# An antibody Fv against a Janibacter RNA methyltransferase

The target was an RNA methyltransferase from Janibacter, possibly a single domain of it: MAYDEVLARRIRQLLADQPGTTERAMFGGLGFMVEGHLAVAAGSRGALMVRADETDGAHPLLAPMQMRGRTMSGWYETAAGAEIADDVLAELVEMALRRVATLPPKG

The starting Fv, numbered sequentially along each chain, was: VH: QVQLVQSGAEVKKPGASVKVSCKASGYTFTTGYMNWMRQAPGQGLEWMGWIRLLNSRTTYADKFQGRVTFTLDTSISTAYMELSRLRSDDTAVYYCARAGPTLKDKDRVKWGQGTLVTVSS VL: DVVMTQSPLSLPVTLGQPASISCRSSQSLPESEGNLGLHWYLQKPGQSPQLLIYLISERNWGVPDRFSGSGSGTDFTLKISRVEAEDVGVYYCMQRHGSGLTFGQGTKLEIK

Modelled complex:
Amino acid sequence: MAYDEVLARRIRQLLADQPGTTERAMFGGLGFMVEGHLAVAAGSRGALMVRADETDGAHPLLAPMQMRGRTMSGWYETAAGAEIADDVLAELVEMALRRVATLPPKG
Amino acid sequence: QVQLVQSGAEVKKPGASVKVSCKASGYTFTTGYMNWMRQAPGQGLEWMGWIRLLNSRTTYADKFQGRVTFTLDTSISTAYMELSRLRSDDTAVYYCARAGPTLKDKDRVKWGQGTLVTVSS
Amino acid sequence: DVVMTQSPLSLPVTLGQPASISCRSSQSLPESEGNLGLHWYLQKPGQSPQLLIYLISERNWGVPDRFSGSGSGTDFTLKISRVEAEDVGVYYCMQRHGSGLTFGQGTKLEIK
Repeated sequence: MAYDEVLARRIRQLLADQPGTTERAMFGGLGFMVEGHLAVAAGSRGALMVRADETDGAHPLLAPMQMRGRTMSGWYETAAGAEIADDVLAELVEMALRRVATLPPKG
Repeated sequence: QVQLVQSGAEVKKPGASVKVSCKASGYTFTTGYMNWMRQAPGQGLEWMGWIRLLNSRTTYADKFQGRVTFTLDTSISTAYMELSRLRSDDTAVYYCARAGPTLKDKDRVKWGQGTLVTVSS
Repeated sequence: DVVMTQSPLSLPVTLGQPASISCRSSQSLPESEGNLGLHWYLQKPGQSPQLLIYLISERNWGVPDRFSGSGSGTDFTLKISRVEAEDVGVYYCMQRHGSGLTFGQGTKLEIK
């Protein structure tokens, strides 16, 4: 829909071997769920949304995500139009997988 | 680069248990899953389940539920598969296989070398 | 449970000729899983299985472009445009479904 399909494909390739992964259409994005938790999402024009702890969220390419004027704790995003190298994208996805692994499974 | 090295071949009697180890090197034991598969002689691959490396949560295939246990010893980067109440049709090569999200090692999926378990009287 | 049925189970091929292997799933994957569901492995004689194609059609690193995958719904195909001697082995499709995995029975490819 209104998400960067190339970015979504790159994320899908990184998650191909992760059990319990599903995709969910979102407003303005395609979300990747891991064991019921949203881990990453491909937004428009190359924007990546990442679930991460505060230490990982300090990454130079990430900024805290804002929604309706509120900072969304635990959520970070890259700038739209930012180029993300393959090794950097893998690093950001791995952050999300680390964060999700600390959460109780969603049944 | 990632390597998975499994314990050596075993011969067991019916009713016994076997515990196969799978030691990882060249990879951080932080995210991802360890899968276990087996392959009976002359037959196809069969998935037994997986264990999540960070938190030890498991999923077992229905066929093995109640007889198989996966565990981890993270201090030595080792996963274990224990199969109990062995019977002759459990004779197979047992494999561990690990997947992760990284492209830099070109190690999308790595398999151990396999461990032959022979169950005979 | 999901059952994956491969055909043929035995595939003798003349060197240099094309080969095609079919894999049929007993269930159509939900849209939320369909893009993530189907992979192909090759087990060469005496070796552990190796990933060949993932996500239906993506070649794994180092896999020659004579290998291609396609399909949707319940029907998937692996094609080899020109079979080489190194392609001998048993080919498995594997479908990820929910939190589990299912392999097909295997297709033994051999040079006749």

All structures and binding outcomes described here were predicted by computation, and none was measured.

## The light-chain loops near target Gly20 to Thr22

The light p.Gly98Thr mutant was predicted to associate less readily than the starting design, which remained the baseline. Light Gly98, in CDR-L3, had grazed target Gly20. The mutant could not be placed reliably on the target, so a need for glycine's small size or flexibility was only a conjecture.

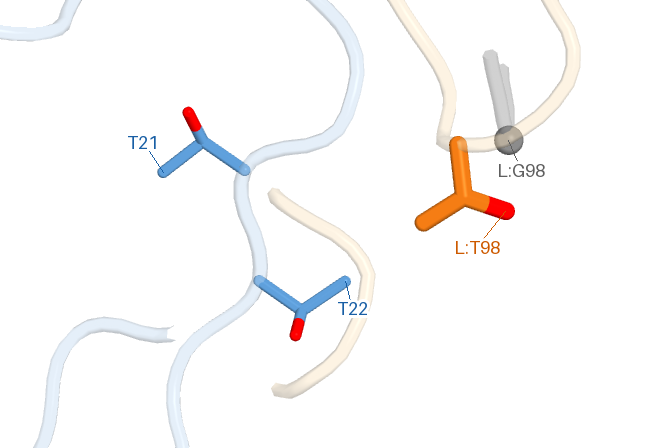
Light p.Gly98Thr beside target Thr21 and Thr22, with the old residue gray, the new one orange and target residues blue. Dashes in these pictures mark polar contacts in a single prediction; the description keeps to bonds found in a majority of the models.

After light p.Glu33Arg, predicted binding deteriorated, and the mutation was dropped. Light Glu33, in CDR-L1, had brushed target Thr22. Arginine reversed the charge and lengthened the side chain, but no dependable complex emerged to show which change mattered.

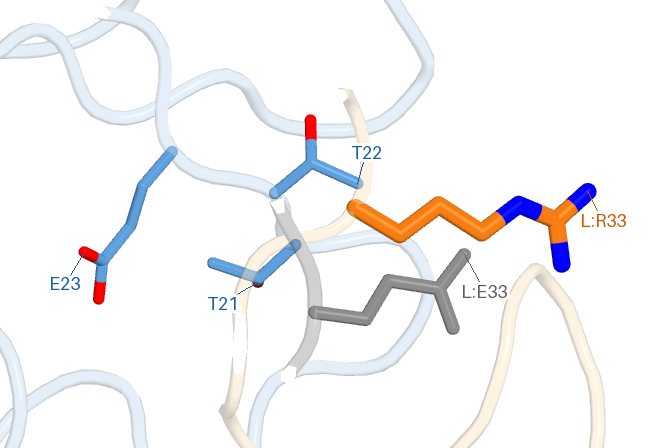
Light p.Glu33Arg with target Thr21, Thr22 and Glu23.

## The heavy-chain loops along the target's Asp86–Ala101 helix

Computation for heavy p.Leu54Trp/light p.Asn35Arg gave weaker binding, and the baseline stood. Heavy Leu54, in CDR-H2, had rested against target Ala101, while light Asn35, in CDR-L1, had no consistent partner. Tryptophan may have been too bulky, but the mutant's position was uncertain and the added charge could also have contributed.

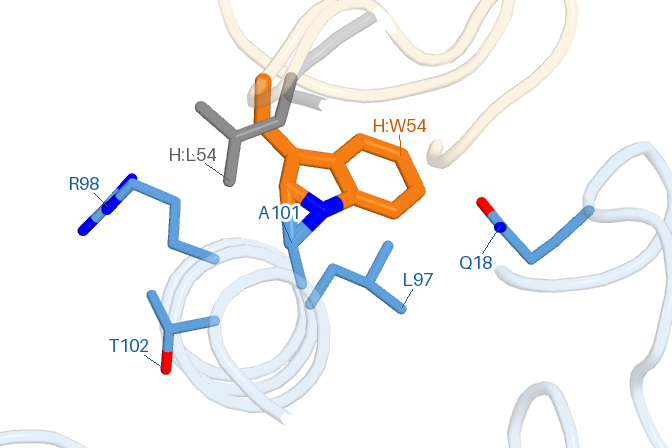
Heavy p.Leu54Trp near target Leu97, Arg98 and Ala101.

The predicted effect of heavy p.Leu54Trp/light p.Leu36Thr was to reduce binding, and this pair was also discarded. Besides replacing the leucine on target Ala101, it shortened light Leu36, which had lain against target Arg12. Again no reliable complex emerged. The shared tryptophan was a reasonable suspect, although it was never tested alone.

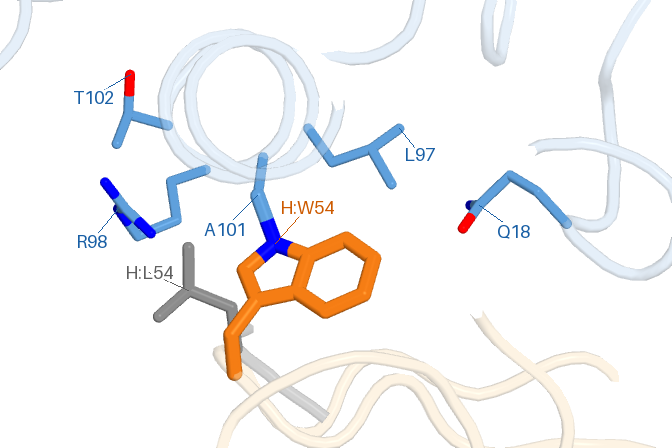
Heavy p.Leu54Trp with target Gln18, Ala101 and Thr102.

In silico, the affinity of heavy p.Thr102Leu/light p.Arg96Gln declined, leaving the baseline unchanged. Heavy Thr102, in CDR-H3, had only skimmed target Ala90, whereas light Arg96, in CDR-L3, had hydrogen-bonded to the backbone of target Thr21. Glutamine lacks arginine's reach and charge, but the mutant's placement was too uncertain to confirm that explanation.

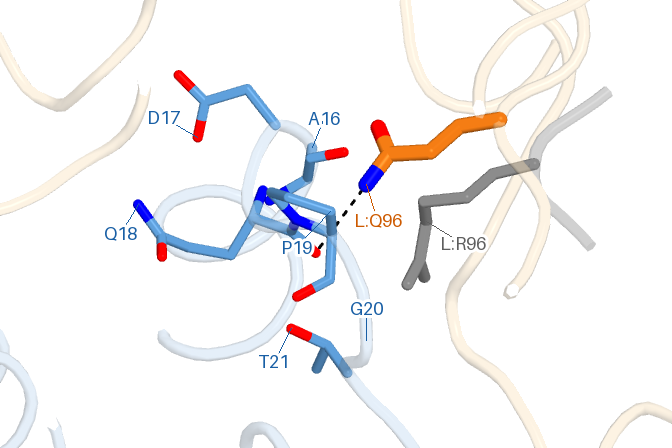
Light p.Arg96Gln beside target residues Ala16 to Thr21.

Heavy p.Pro101Leu was predicted to improve binding greatly and became the baseline. In CDR-H3, the proline had contacted only target Leu97. Leucine kept that contact and also reached target Leu14, Val93 and Glu94, apparently filling a largely hydrophobic patch between two helices. Nearby, heavy Leu103 gained contact with target Arg10. These gains seemed to outweigh the lost packing of heavy Thr31 against target Arg98, and of heavy Tyr33 and Arg52 against target Glu35.

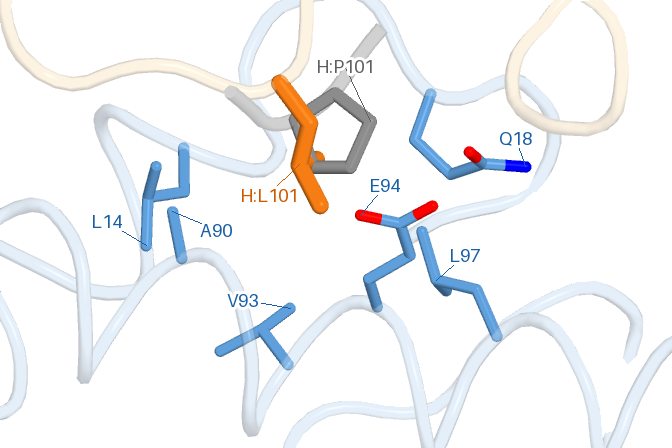
Heavy p.Pro101Leu among target Leu14, Val93, Glu94 and Leu97.

## The contacts around target Arg9 to Pro19 and Glu35

The heavy p.Thr28Ser/p.Val109Ser mutant was expected to associate less readily than the baseline and was set aside. Heavy position 28, in CDR-H1, had no lasting contact with either side chain. In CDR-H3, serine gave up heavy Val109's marginal contact with target Asp17. Although the backbone of heavy Gly100 gained a hydrogen bond to that aspartate, heavy Thr31 lost its bond to target Glu94, and heavy Leu103 left target Arg10 and Gln13. The replaced residues may have helped position their loops.

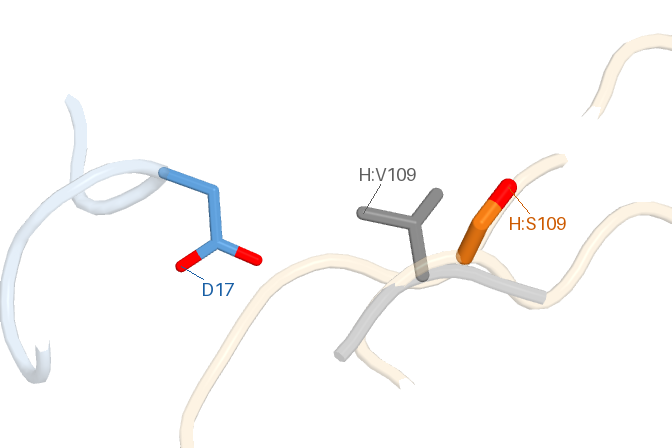
Heavy p.Val109Ser beside target Asp17.

After heavy p.Arg57Phe/light p.Tyr54Asn, modelled binding deteriorated sharply, and neither mutation was kept. In CDR-H2, phenylalanine preserved heavy Arg57's contact with target Pro105 but could not replace its salt bridge to target Glu35. Light Tyr54, a framework residue, had covered target Gln13 and Ala16, whereas the smaller asparagine scarcely reached the glutamine. Light His39 also lost its hydrogen bond to target Asp17. Either mutation could have caused the decline.

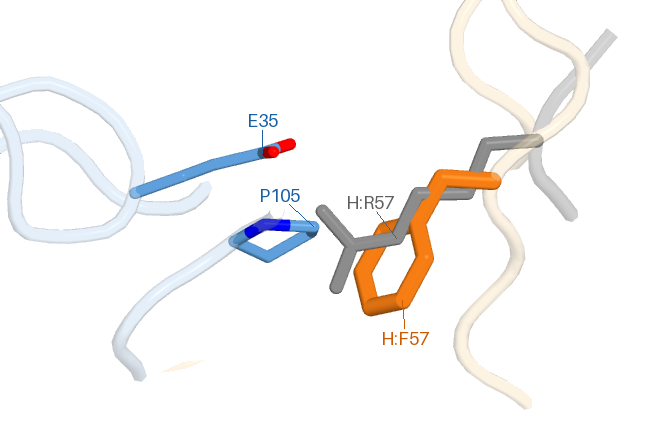
Heavy p.Arg57Phe with target Glu35 and Pro105.

Computation for light p.Glu58Asn/p.Arg96Asn gave much weaker binding, so the baseline held. Neutralizing light Glu58, in CDR-L2, removed a salt bridge to target Arg9. Light Arg96 had by then bonded to the backbone of target Ala16 and Gln18, and asparagine kept only the former. Hydrogen bonds from light Ser32 to target Glu23 and from light His39 to target Asp17 also disappeared. The longer, charged side chains probably supported a wider polar network, though their separate shares were unknown.

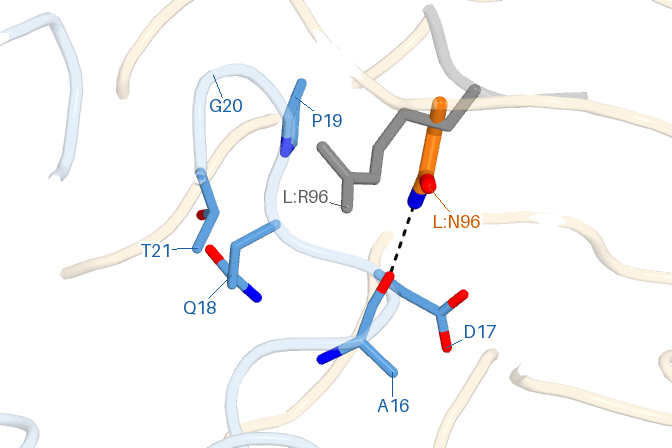
Light p.Arg96Asn alongside target Ala16, Asp17 and Gln18.

The predicted effect of heavy p.Tyr33Phe/light p.Leu55Asn was to reduce binding severely, and the pair was rejected. Without the hydroxyl of heavy Tyr33, in CDR-H1, the ring still met target Pro19 but could not hydrogen-bond to target Gln18 and Glu35. Light Leu55, in CDR-L2, had nestled against target Arg12, Gln13 and Ala16, where polar asparagine made only faint contact. New hydrogen bonds elsewhere, including one from light Tyr54 to target Gln13, apparently did not compensate.

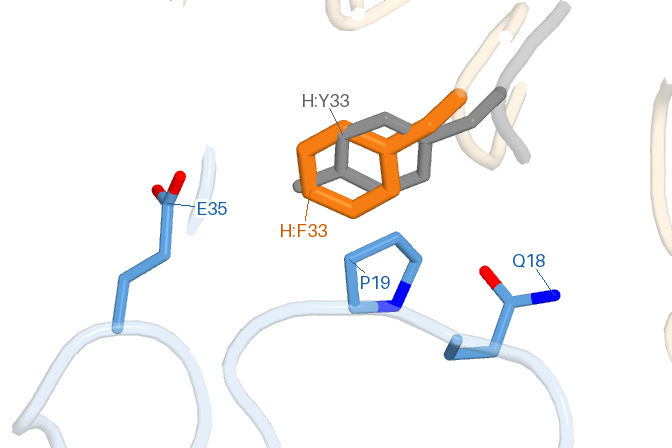
Heavy p.Tyr33Phe with target Gln18, Pro19 and Glu35.

In silico, the affinity of heavy p.Thr102Val declined, and threonine was retained. Exchanging a hydroxyl for a methyl group shifted a glancing contact from target Leu14 to target Ala90, which explained little. Elsewhere, heavy Val109 settled against target Asp17, but heavy Thr31 lost its bond to target Glu94, and heavy Leu103 withdrew from target Arg10 and Gln13. The threonine may therefore have helped shape CDR-H3.

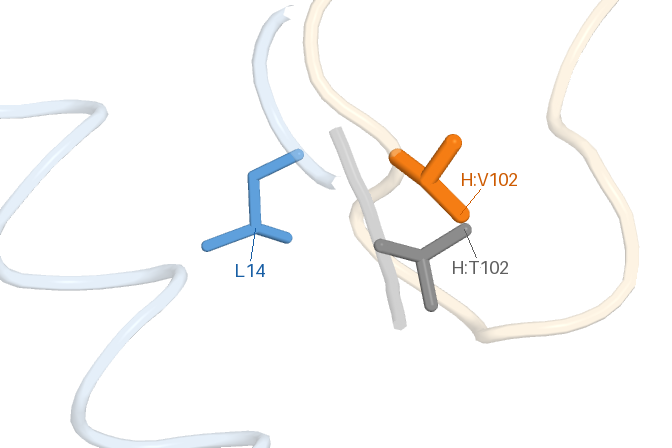
Heavy p.Thr102Val near target Leu14.

## The rim around target Ala16 to Arg24

Light p.Ser99Leu was predicted to improve binding and was carried forward. The serine, in CDR-L3, had made no persistent contact, whereas leucine reached target Glu35. A larger nonpolar side chain can lie against the methylene groups of a glutamate, which plausibly accounted for the gain.

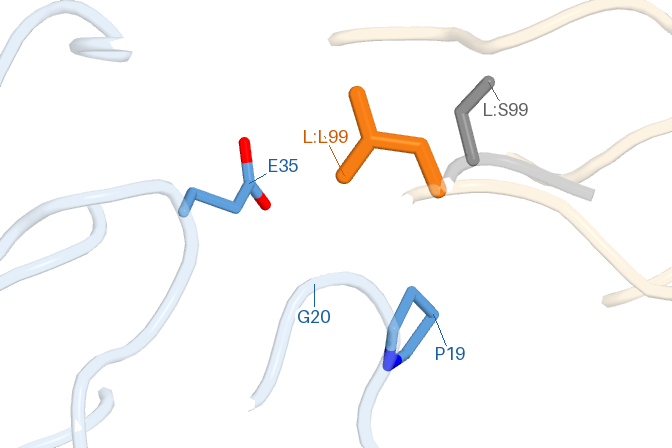
Light p.Ser99Leu beside target Pro19, Gly20 and Glu35.

The heavy p.Asn55Met/light p.Gly37Met mutant was expected to associate more readily and became the baseline. Light Met37, in CDR-L1, lay against target Ala16 and Thr21, where glycine had offered no side chain. In CDR-H2, methionine forfeited heavy Asn55's hydrogen bond to the backbone of target Ala101, but heavy Arg52 took over that role. Light Leu99 lost contact with target Glu35. The new light-chain packing was a plausible source of the gain, although neither mutation was tested alone.

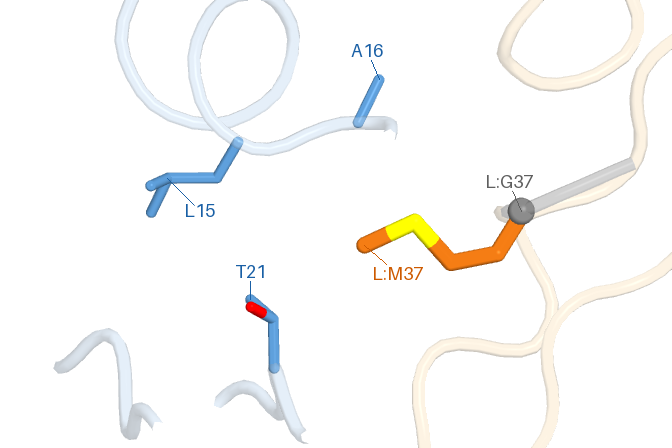
Light p.Gly37Met with target Leu15, Ala16 and Thr21.

After heavy p.Gly32Ser, predicted binding remained comparable, and the baseline kept its glycine. This CDR-H1 residue had only brushed target Gln18, and serine found no stable partner, so the small side chain seemed to be tolerated without contributing.

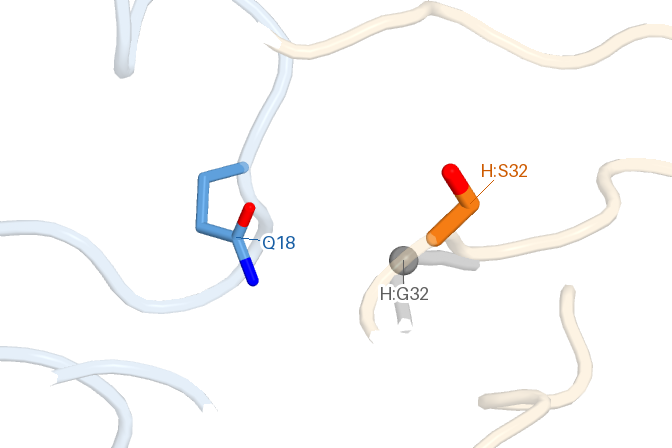
Heavy p.Gly32Ser near target Gln18.

Computation for heavy p.Met55Asp/light p.Glu33Asp gave tighter binding, and both mutations were kept. Heavy Asp55, like methionine, merely grazed target Ala101. Light Asp33 kept its negative charge while its loose contacts moved from target Thr21 and Thr22 to target Thr22, Glu23 and Arg24. Attraction to target Arg24 would fit the earlier decline with arginine here, but such faint contacts did not settle the cause. Meanwhile, light Leu99 regained target Glu35, and heavy Tyr33 switched its hydrogen bond from target Glu35 to Gln18. Heavy Arg52 lost a salt bridge to target Glu35, and heavy Leu54 left target Ala101.

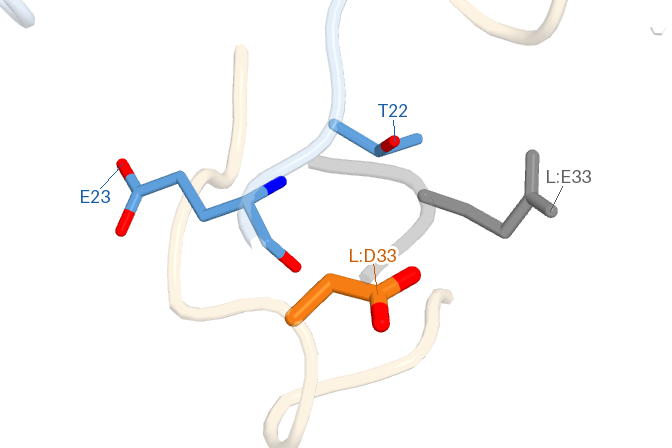
Light p.Glu33Asp beside target Thr22 and Glu23, with the previous binder superimposed on the new pose.

## The interface as a whole

The best design carried heavy p.Asn55Asp/p.Pro101Leu and light p.Glu33Asp/p.Gly37Met/p.Ser99Leu. It was predicted to bind far better than the starting Fv, through a confidently modelled interface.

Its sequence was: VH: QVQLVQSGAEVKKPGASVKVSCKASGYTFTTGYMNWMRQAPGQGLEWMGWIRLLDSRTTYADKFQGRVTFTLDTSISTAYMELSRLRSDDTAVYYCARAGLTLKDKDRVKWGQGTLVTVSS VL: DVVMTQSPLSLPVTLGQPASISCRSSQSLPESDGNLMLHWYLQKPGQSPQLLIYLISERNWGVPDRFSGSGSGTDFTLKISRVEAEDVGVYYCMQRHGLGLTFGQGTKLEIK

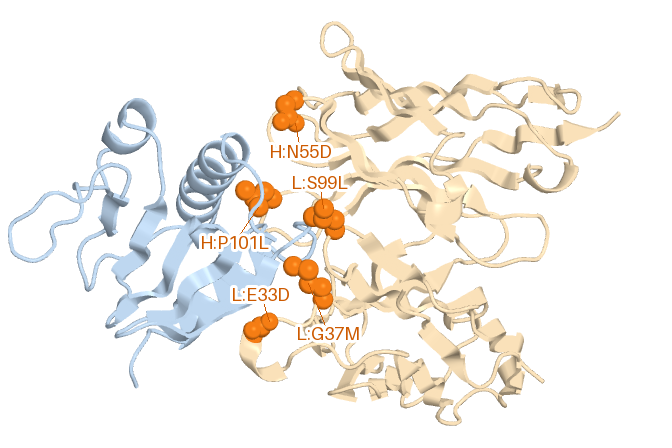
The whole final complex, with the target pale blue, the binder pale orange and side chains that differ from the start as orange spheres.

Above all, the predictions favored a hydrophobic side chain at heavy position 101, where leucine bridged target Leu14, Val93 and Leu97, with heavy Leu103 packed nearby. They also favored nonpolar reach at the rim: light Leu99 against target Pro19 and Glu35 and, as part of a pair, light Met37 against target Ala16 and Thr21. Aspartates at heavy 55 and light 33 were favored together, for unclear reasons.

On the less direct evidence of double mutants, the predictions favored keeping charged partners: heavy Arg57 for target Glu35, light Glu58 for target Arg9, and light Arg96 for the loop around target Asp17. The same held for the hydroxyl of heavy Tyr33 near target Gln18, and for the aromatic and aliphatic cover that light Tyr54 and Leu55 gave target Gln13.

The predictions argued against neutralizing or trimming those side chains, and against threonine at light 98, arginine at light 33, valine at heavy 102 and, tentatively, tryptophan at heavy 54 and serine at heavy 109. Even a residue that scarcely met the target was not always free to change.